Nanobody design against a Bacteroidota translation initiation factor

This site on a Bacteroidota translation initiation factor is mostly polar. Acids, amides and arginines lie along its strands and loops, with a few hydrophobic side chains among them. A binder has to replace the water around these groups with suitable hydrogen-bond and charge partners while fitting the nonpolar surface in between. All structures here are computed, and each effect comes from comparing modelled interfaces rather than from measurement.

Target sequence, possibly a single domain of the protein: MKKKKRITIYTDEPEYNQENEAQDLSPAEQNLFVCLDKKNRGGKVVTLVQRFVGSDEEIESLCKSLKQFCGVGGSVKDQEIIIQGDQRDKISTFLTKKKYPHKVR

Starting nanobody (VHH): EVQLVESGGGQVETGGSLRLSCQASGSIFSSLIFAWFRQRPGKEREFVATIDYSGGFTTYGSSVKGRFTISRDNAKSTVYLQMNSLKPEDTAVYYCYAQGLGLRSWGQGTQVTVSS

This is the structural model for those sequences.
Amino acid sequence: MKKKKRITIYTDEPEYNQENEAQDLSPAEQNLFVCLDKKNRGGKVVTLVQRFVGSDEEIESLCKSLKQFCGVGGSVKDQEIIIQGDQRDKISTFLTKKKYPHKVR
Amino acid sequence: EVQLVESGGGQVETGGSLRLSCQASGSIFSSLIFAWFRQRPGKEREFVATIDYSGGFTTYGSSVKGRFTISRDNAKSTVYLQMNSLKPEDTAVYYCYAQGLGLRSWGQGTQVTVSS
């Protein structure tokens, strides 16, 4: 779930805290790519959100918001958001509202 | 499609440095983001670093931040991982990964072994 707390004065020594890495791009710094994927899915379709650059916490948070907005299931795998069905229009609406630059194919 | 070939792995002493390279084939290199993942012995594959398509933005896993640097050279279609201050726990197979334009691809992996 969402991690909190910034590491106050940590180094890469034993006191470095692995939780709560808040060094992420703002939405406006992203350049996302939204497309359908049908390959190797038994005839089902998903919508991919690709080219996200950020922590595991941020990509999981974006995925959660997209699932809620679209009303469908989804997951994150290998820094890629996967949303069930063809949700390109809803995803684009959400990303535009949240000021994420993106292209839709 | 894009094919990725890693190189630069090997053995190094604790505190040493290595630079990994990932050569990409195909004309779409500059439209992709790249990442490094690693799989340590007995562990699941884990995120190491990501670089955006322009090279201007990067993100790192907490265990490598401040020690590793990801970079890209679009003219050479190559992504790099500079690994400094290496520790025994950095011993792993390192994988280059690319995604974008509806594609995703993995390299074959290169072994890095950090001896005490």

Residues are numbered sequentially along each chain, not by an antibody scheme. At the start, the binder's CDR3 runs along the target strand carrying Q50, CDR1 meets target R51 and V53, and CDR2 reaches target L25, E29 and N31. Framework residues lie against the target's D78–Q79 loop. Each step alters the incumbent, the best design so far, and is compared with it. Changes always refer to the binder.

1. D52N, in CDR2, is predicted to be helpful. The aspartate only grazes target V53, whereas the asparagine rests against it. Binder F57 also trades its contact with target E29 for Q23, D24 and V53. A neutral amide probably costs less to bury beside a valine than a carboxylate does. N52 is carried forward.

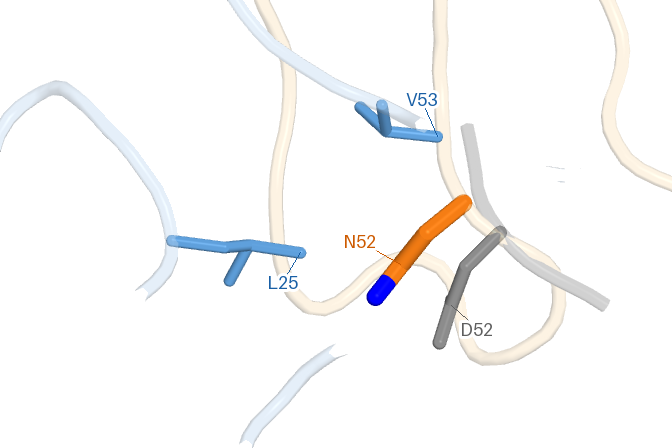
D52N beside target L25 and V53, with the old side chain gray, the new one orange and target residues blue. Throughout, dashed lines are the polar contacts of just the one model drawn; only those that persist from model to model count as bonds in the text.

2. Y97L, at the base of CDR3, is predicted to be harmful. The tyrosine lies against target D78 and hydrogen-bonds to its backbone. Leucine keeps the contact but has no hydroxyl for the bond, and binder R104 loses its salt bridge to target D37. These polar losses plausibly explain the result, and Y97 stays.

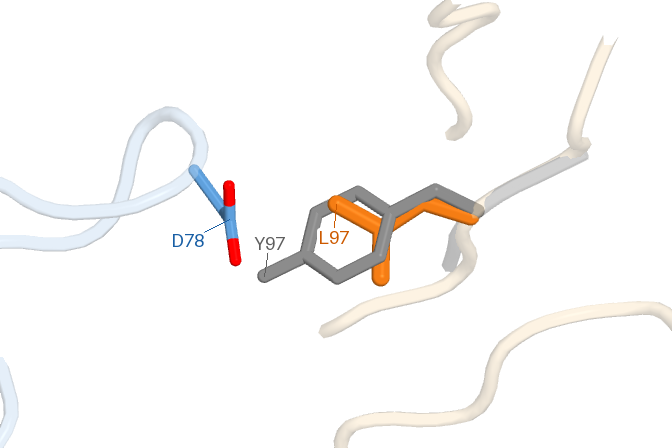
Y97L near target D78, with the old binder laid onto the new pose.

3. F57Y/Q99Y is predicted to be very harmful. In the incumbent, F57 of CDR2 covers target Q23, D24, L25 and V53. Q99 of CDR3 sits against target Q50 and hydrogen-bonds to the backbone of R51, D78 and Q79. The variant has no reliable placement on the target, so its contacts cannot explain the outcome, and this step cannot separate the changes. Both are dropped.

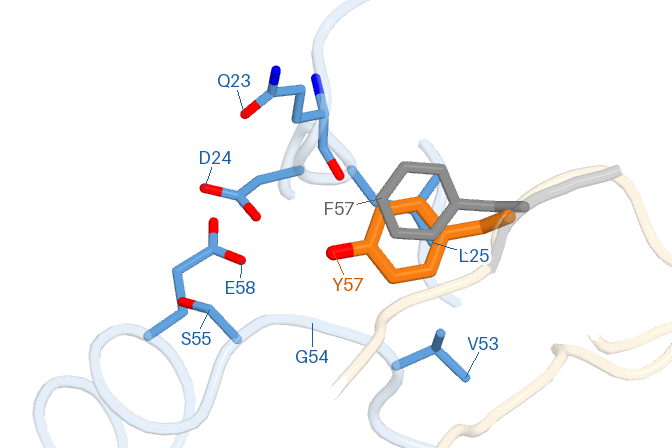
F57Y near target Q23, D24, L25 and V53, with the variant laid onto the earlier design's pose.

4. A35L/Y53D is predicted to be helpful and gives a new incumbent. In CDR1, the alanine has no steady contact, while the longer leucine reaches target Q79. In CDR2, the tyrosine ring leans on target N31, while the aspartate hydrogen-bonds to it, as suits a carboxylate facing an amide. Binder F57 moves back to target E29 and away from Q23, D24 and V53. Either change, or both, could supply the gain.

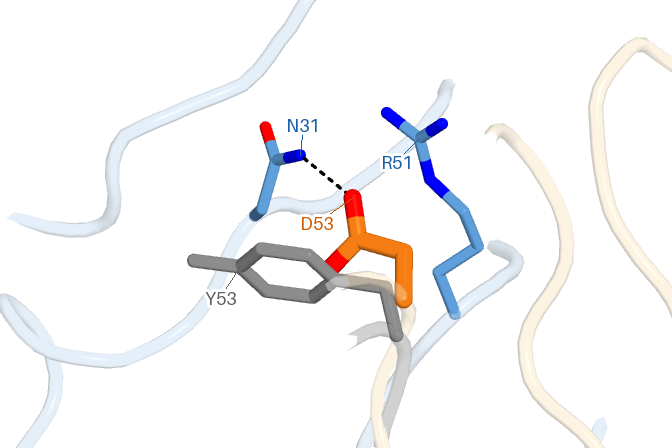
Y53D with target N31 and R51.

5. G55A/G102D is predicted to be strongly harmful and is discarded. Position 55 in CDR2 has no steady contact either way. G102 in CDR3 hydrogen-bonds to target Q50 through its backbone; aspartate gives this up to touch target F33 and form a salt bridge with R105. Binder D53 switches from target N31 to a salt bridge with R51, and binder Q99 no longer rests on target Q50. The new charge pairs apparently do not make up for disturbing CDR3, though G55A may also contribute.

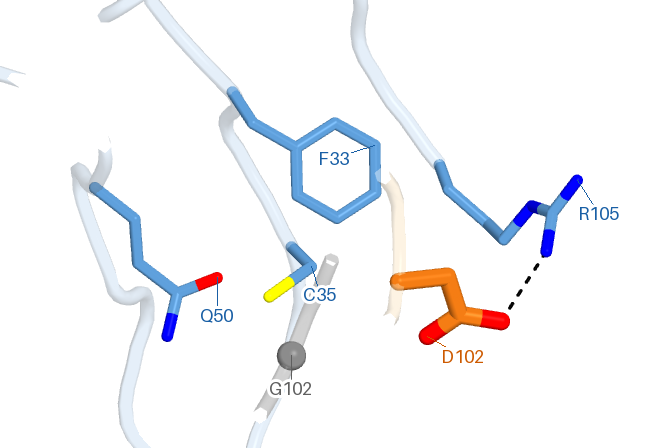
G102D among target F33, C35, Q50 and R105.

6. F57W/G102T is also predicted to be very harmful. Tryptophan meets target L25 and E29 just as phenylalanine does. Threonine touches target F33 and R105 but loses the glycine's backbone bond to Q50, and the surrounding contacts rearrange as in step 5. The shared pattern suggests that position 102 has little room for a side chain, although neither step changes it alone. The incumbent stands.

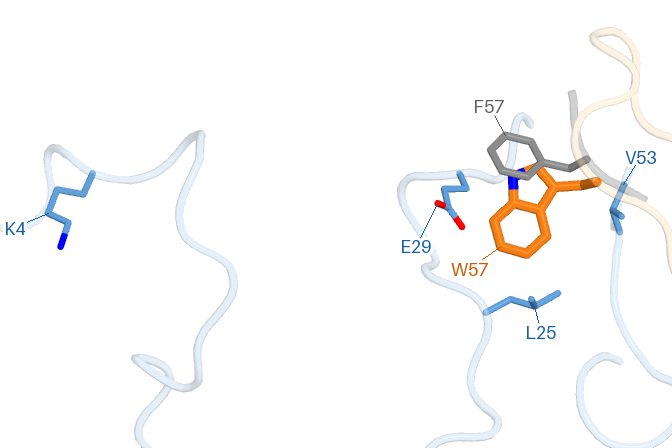
F57W near target K4, L25, E29 and V53.

7. For I33W/D53H, the prediction is again very harmful. In the incumbent, I33 of CDR1 lies against target R51, and D53 hydrogen-bonds to target N31. The variant cannot be positioned with confidence. Tryptophan may be too bulky, or histidine a poor substitute for the carboxylate, but no contacts are available to decide. Neither is kept.

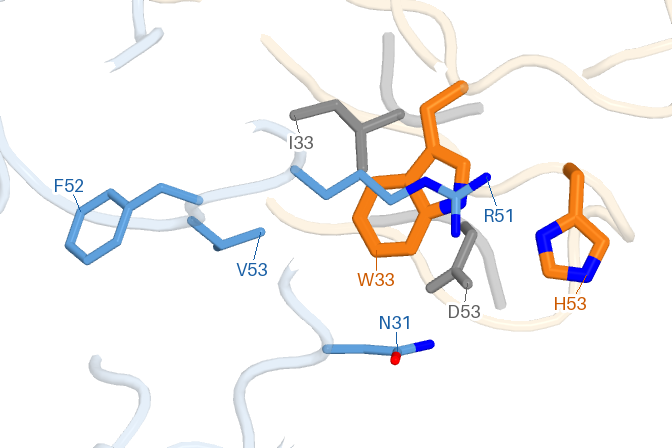
I33W/D53H with target N31, R51, F52 and V53.

8. F57K/G100H is predicted to be harmful and is set aside. Lysine keeps contact with target L25 and forms a salt bridge with E29, a reasonable chemical match. In CDR3, however, G100 makes a backbone hydrogen bond to target Q50, which histidine only brushes. Binder D53 again leaves target N31 for R51. The lost backbone bond is a plausible cause, but the effects are not separated.

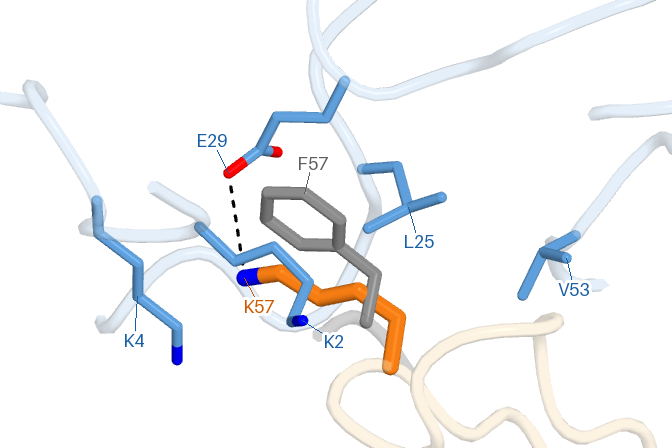
F57K near target K2, K4, L25, E29 and V53.

9. The pair I33G/F57I is predicted to be harmful. Glycine removes the side chain that lies against target R51, leaving only a glancing contact. Isoleucine at 57 still meets target L25 and E29 and adds V53, while binder T59 gains a hydrogen bond to target Q23. Uncovering the arginine's aliphatic stem may outweigh these additions, though F57I could share the cost. The incumbent is unchanged.

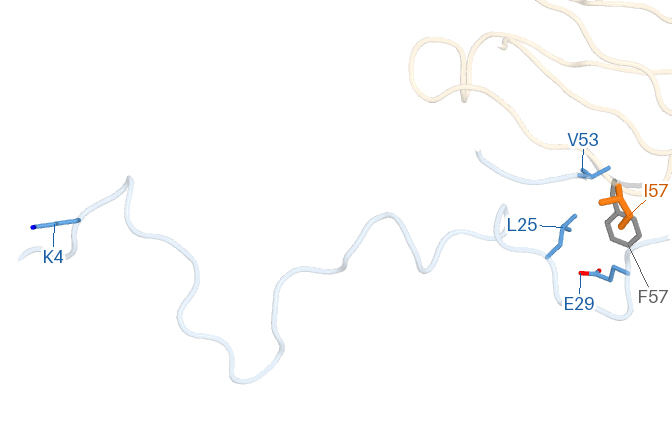
F57I near target K4, L25, E29 and V53.

10. G100L/L101A, within CDR3, is predicted to be severely harmful. Leucine at 100 only skims target Q50 and R51. Alanine at 101 still touches target F33, but its backbone bonds to R105 instead of Q50. The backbone bonds to target Q50 from binder positions 100 and 103 vanish too, as does the bond from binder Q99 to target Q79. The loop seems to lose its alignment with the strand, and both changes are rejected.

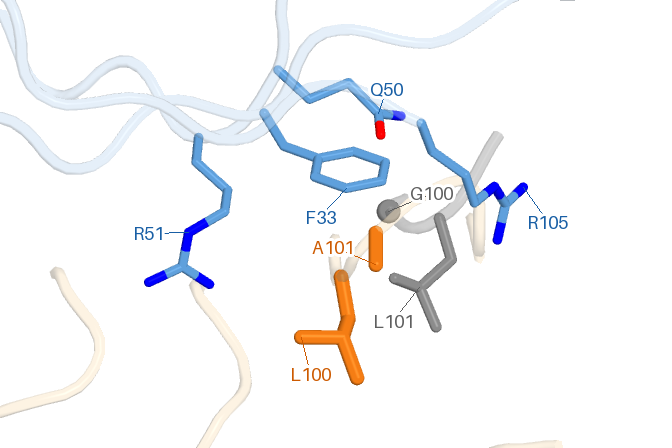
G100L/L101A with target F33, Q50, R51 and R105.

11. S31L, in CDR1, is predicted to be harmless, with no clear gain. Serine and leucine both hydrogen-bond to target R51 through their backbone, which probably explains why the side chain matters so little. The incumbent keeps S31.

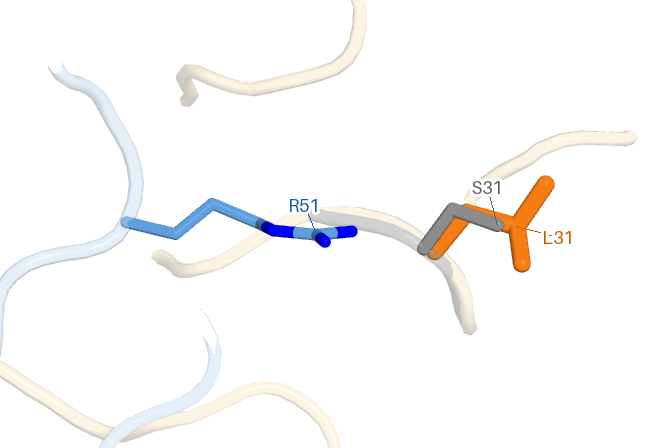
S31L beside target R51.

12. Q99S/G100N is predicted to be very harmful, so neither change is retained. The short serine hydrogen-bonds to target Q50 and E80 but gives up glutamine's bonds to the backbone of R51, D78 and Q79. Asparagine bonds to target R51 in place of the glycine's bond to Q50, and the binder shifts on the target. The new hydrogen bonds seem to belong to a less favorable arrangement.

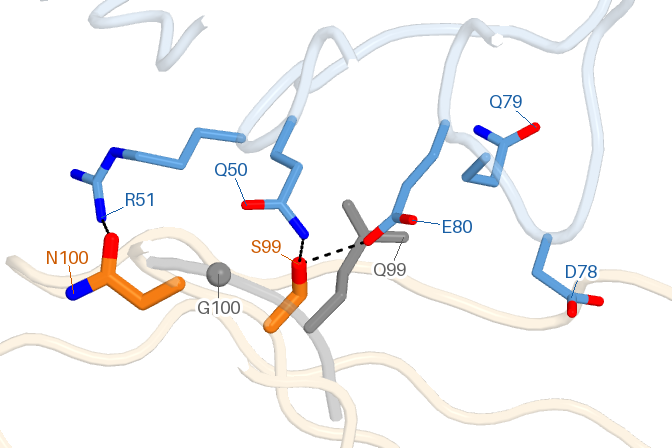
Q99S/G100N among target Q50, R51, D78, Q79 and E80.

13. Q99M alone is predicted to be harmful. Methionine is similar in length to glutamine and fits against target Q50, Q79 and E80, but it lacks the amide that bonds to the target backbone. Other contacts hold, so the amide itself appears to matter. Q99 remains.

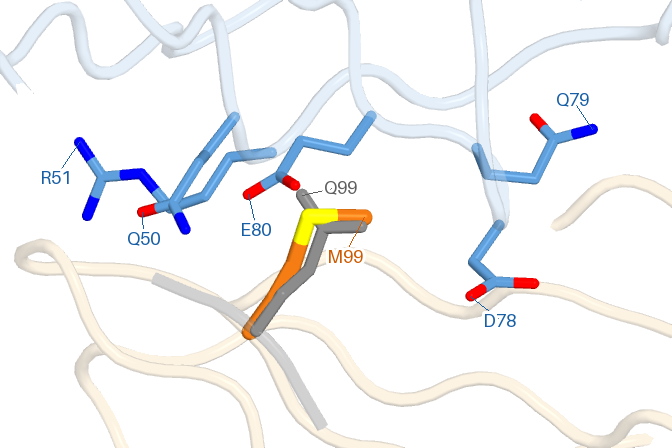
Q99M among target Q50, R51, D78, Q79 and E80.

14. On its own, F57Y is predicted to be harmless. The ring still lies against target L25 and E29, and the hydroxyl adds a hydrogen bond to E29 without clear benefit, perhaps because water serves that acid about as well. This points to Q99Y as the likelier problem in step 3, although the incumbent has changed since then. F57 stays.

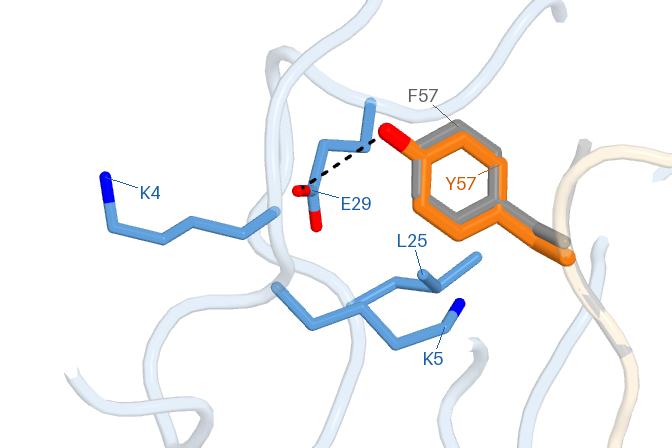
F57Y near target K4, K5, L25 and E29.

15. F57K/T59F, in CDR2, is predicted to be helpful and becomes the incumbent. Lysine retains the contacts with target L25 and E29 and adds a salt bridge to E29. Where threonine touches only target G54, phenylalanine spreads over Q23, G54 and S55, a glycine-containing surface that can suit a flat ring. Binder Y60 and K65 also engage target Q23, while binder F47 leaves target Q79. Neither change is isolated, but the result shows that K57 can be accommodated, casting more suspicion on G100H in step 8.

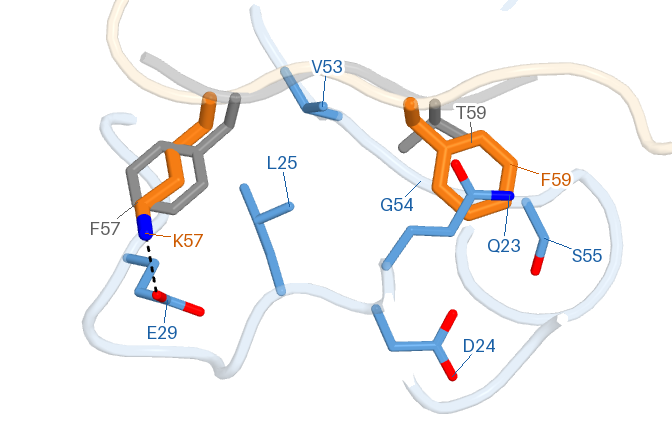
F57K/T59F with target Q23, D24, L25, E29, V53, G54 and S55.

16. L101V/G102K is predicted to be very harmful and is not adopted. Valine still touches target F33 but loses leucine's backbone bond to Q50. Lysine keeps the backbone bond at 102, so breaking that bond is not a common explanation for all the poor results there. In CDR2, binder D53 loses its bond to target N31, and binder T50 leaves target V53. Branching close to the backbone at 101, or added bulk at 102, may displace the binder.

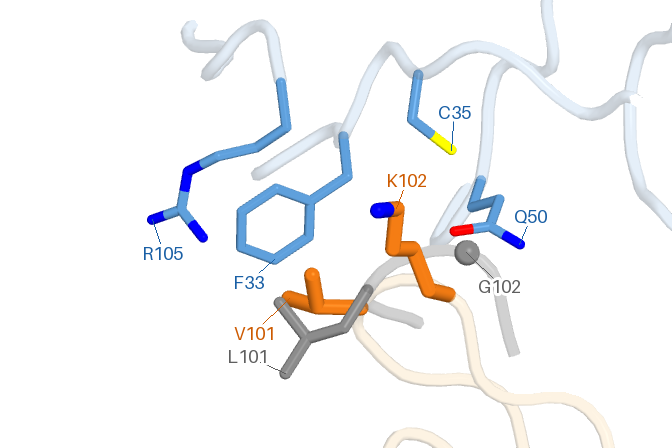
L101V/G102K with target F33, C35, Q50 and R105.

The best design overall comes from step 15. It carries A35L/D52N/Y53D/F57K/T59F, and its confidently modelled interface is predicted to be far better than the starting one.

Final sequence: EVQLVESGGGQVETGGSLRLSCQASGSIFSSLIFLWFRQRPGKEREFVATINDSGGKTFYGSSVKGRFTISRDNAKSTVYLQMNSLKPEDTAVYYCYAQGLGLRSWGQGTQVTVSS

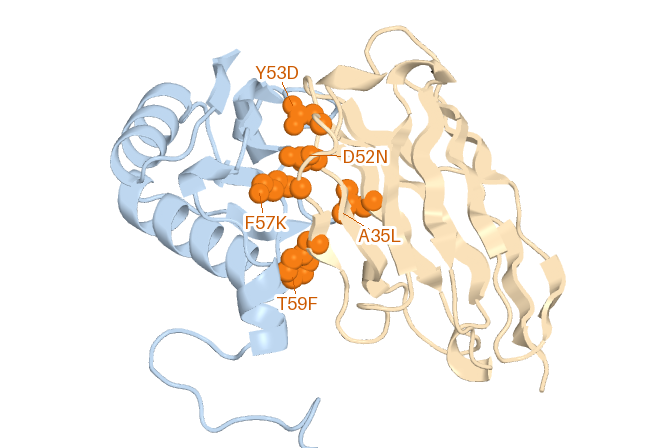
The whole final complex, with the target pale blue, the binder pale orange and side chains that differ from the start as orange spheres.

The predictions favor a binder whose CDR3 backbone, from G100 through L103, stays hydrogen-bonded to target Q50. They favor glycine at 100 and 102, leucine at 101 against target F33, and glutamine at 99 to reach the backbone of target R51, D78 and Q79. Every variant that alters positions 99–102 fares worse, although only Q99M is tested alone. Around this core, the preferred design has tyrosine at 97 against target D78, arginine at 104 paired with target D37 and E80, and a medium-sized hydrophobic residue at 33 against target R51.

The predicted gains come from CDR1 and CDR2. Neutral asparagine is preferred to aspartate at 52. Leucine at 35, against target Q79, is favored together with aspartate at 53, bonded to target N31. Lysine at 57, beside target L25 and E29, is favored together with phenylalanine at 59, over target Q23, G54 and S55. Position 31 accepts serine or leucine. The predictions argue against adding bulk at the CDR3 glycines, removing the amide at 99, or accepting new salt bridges at the expense of the backbone pairing with target Q50.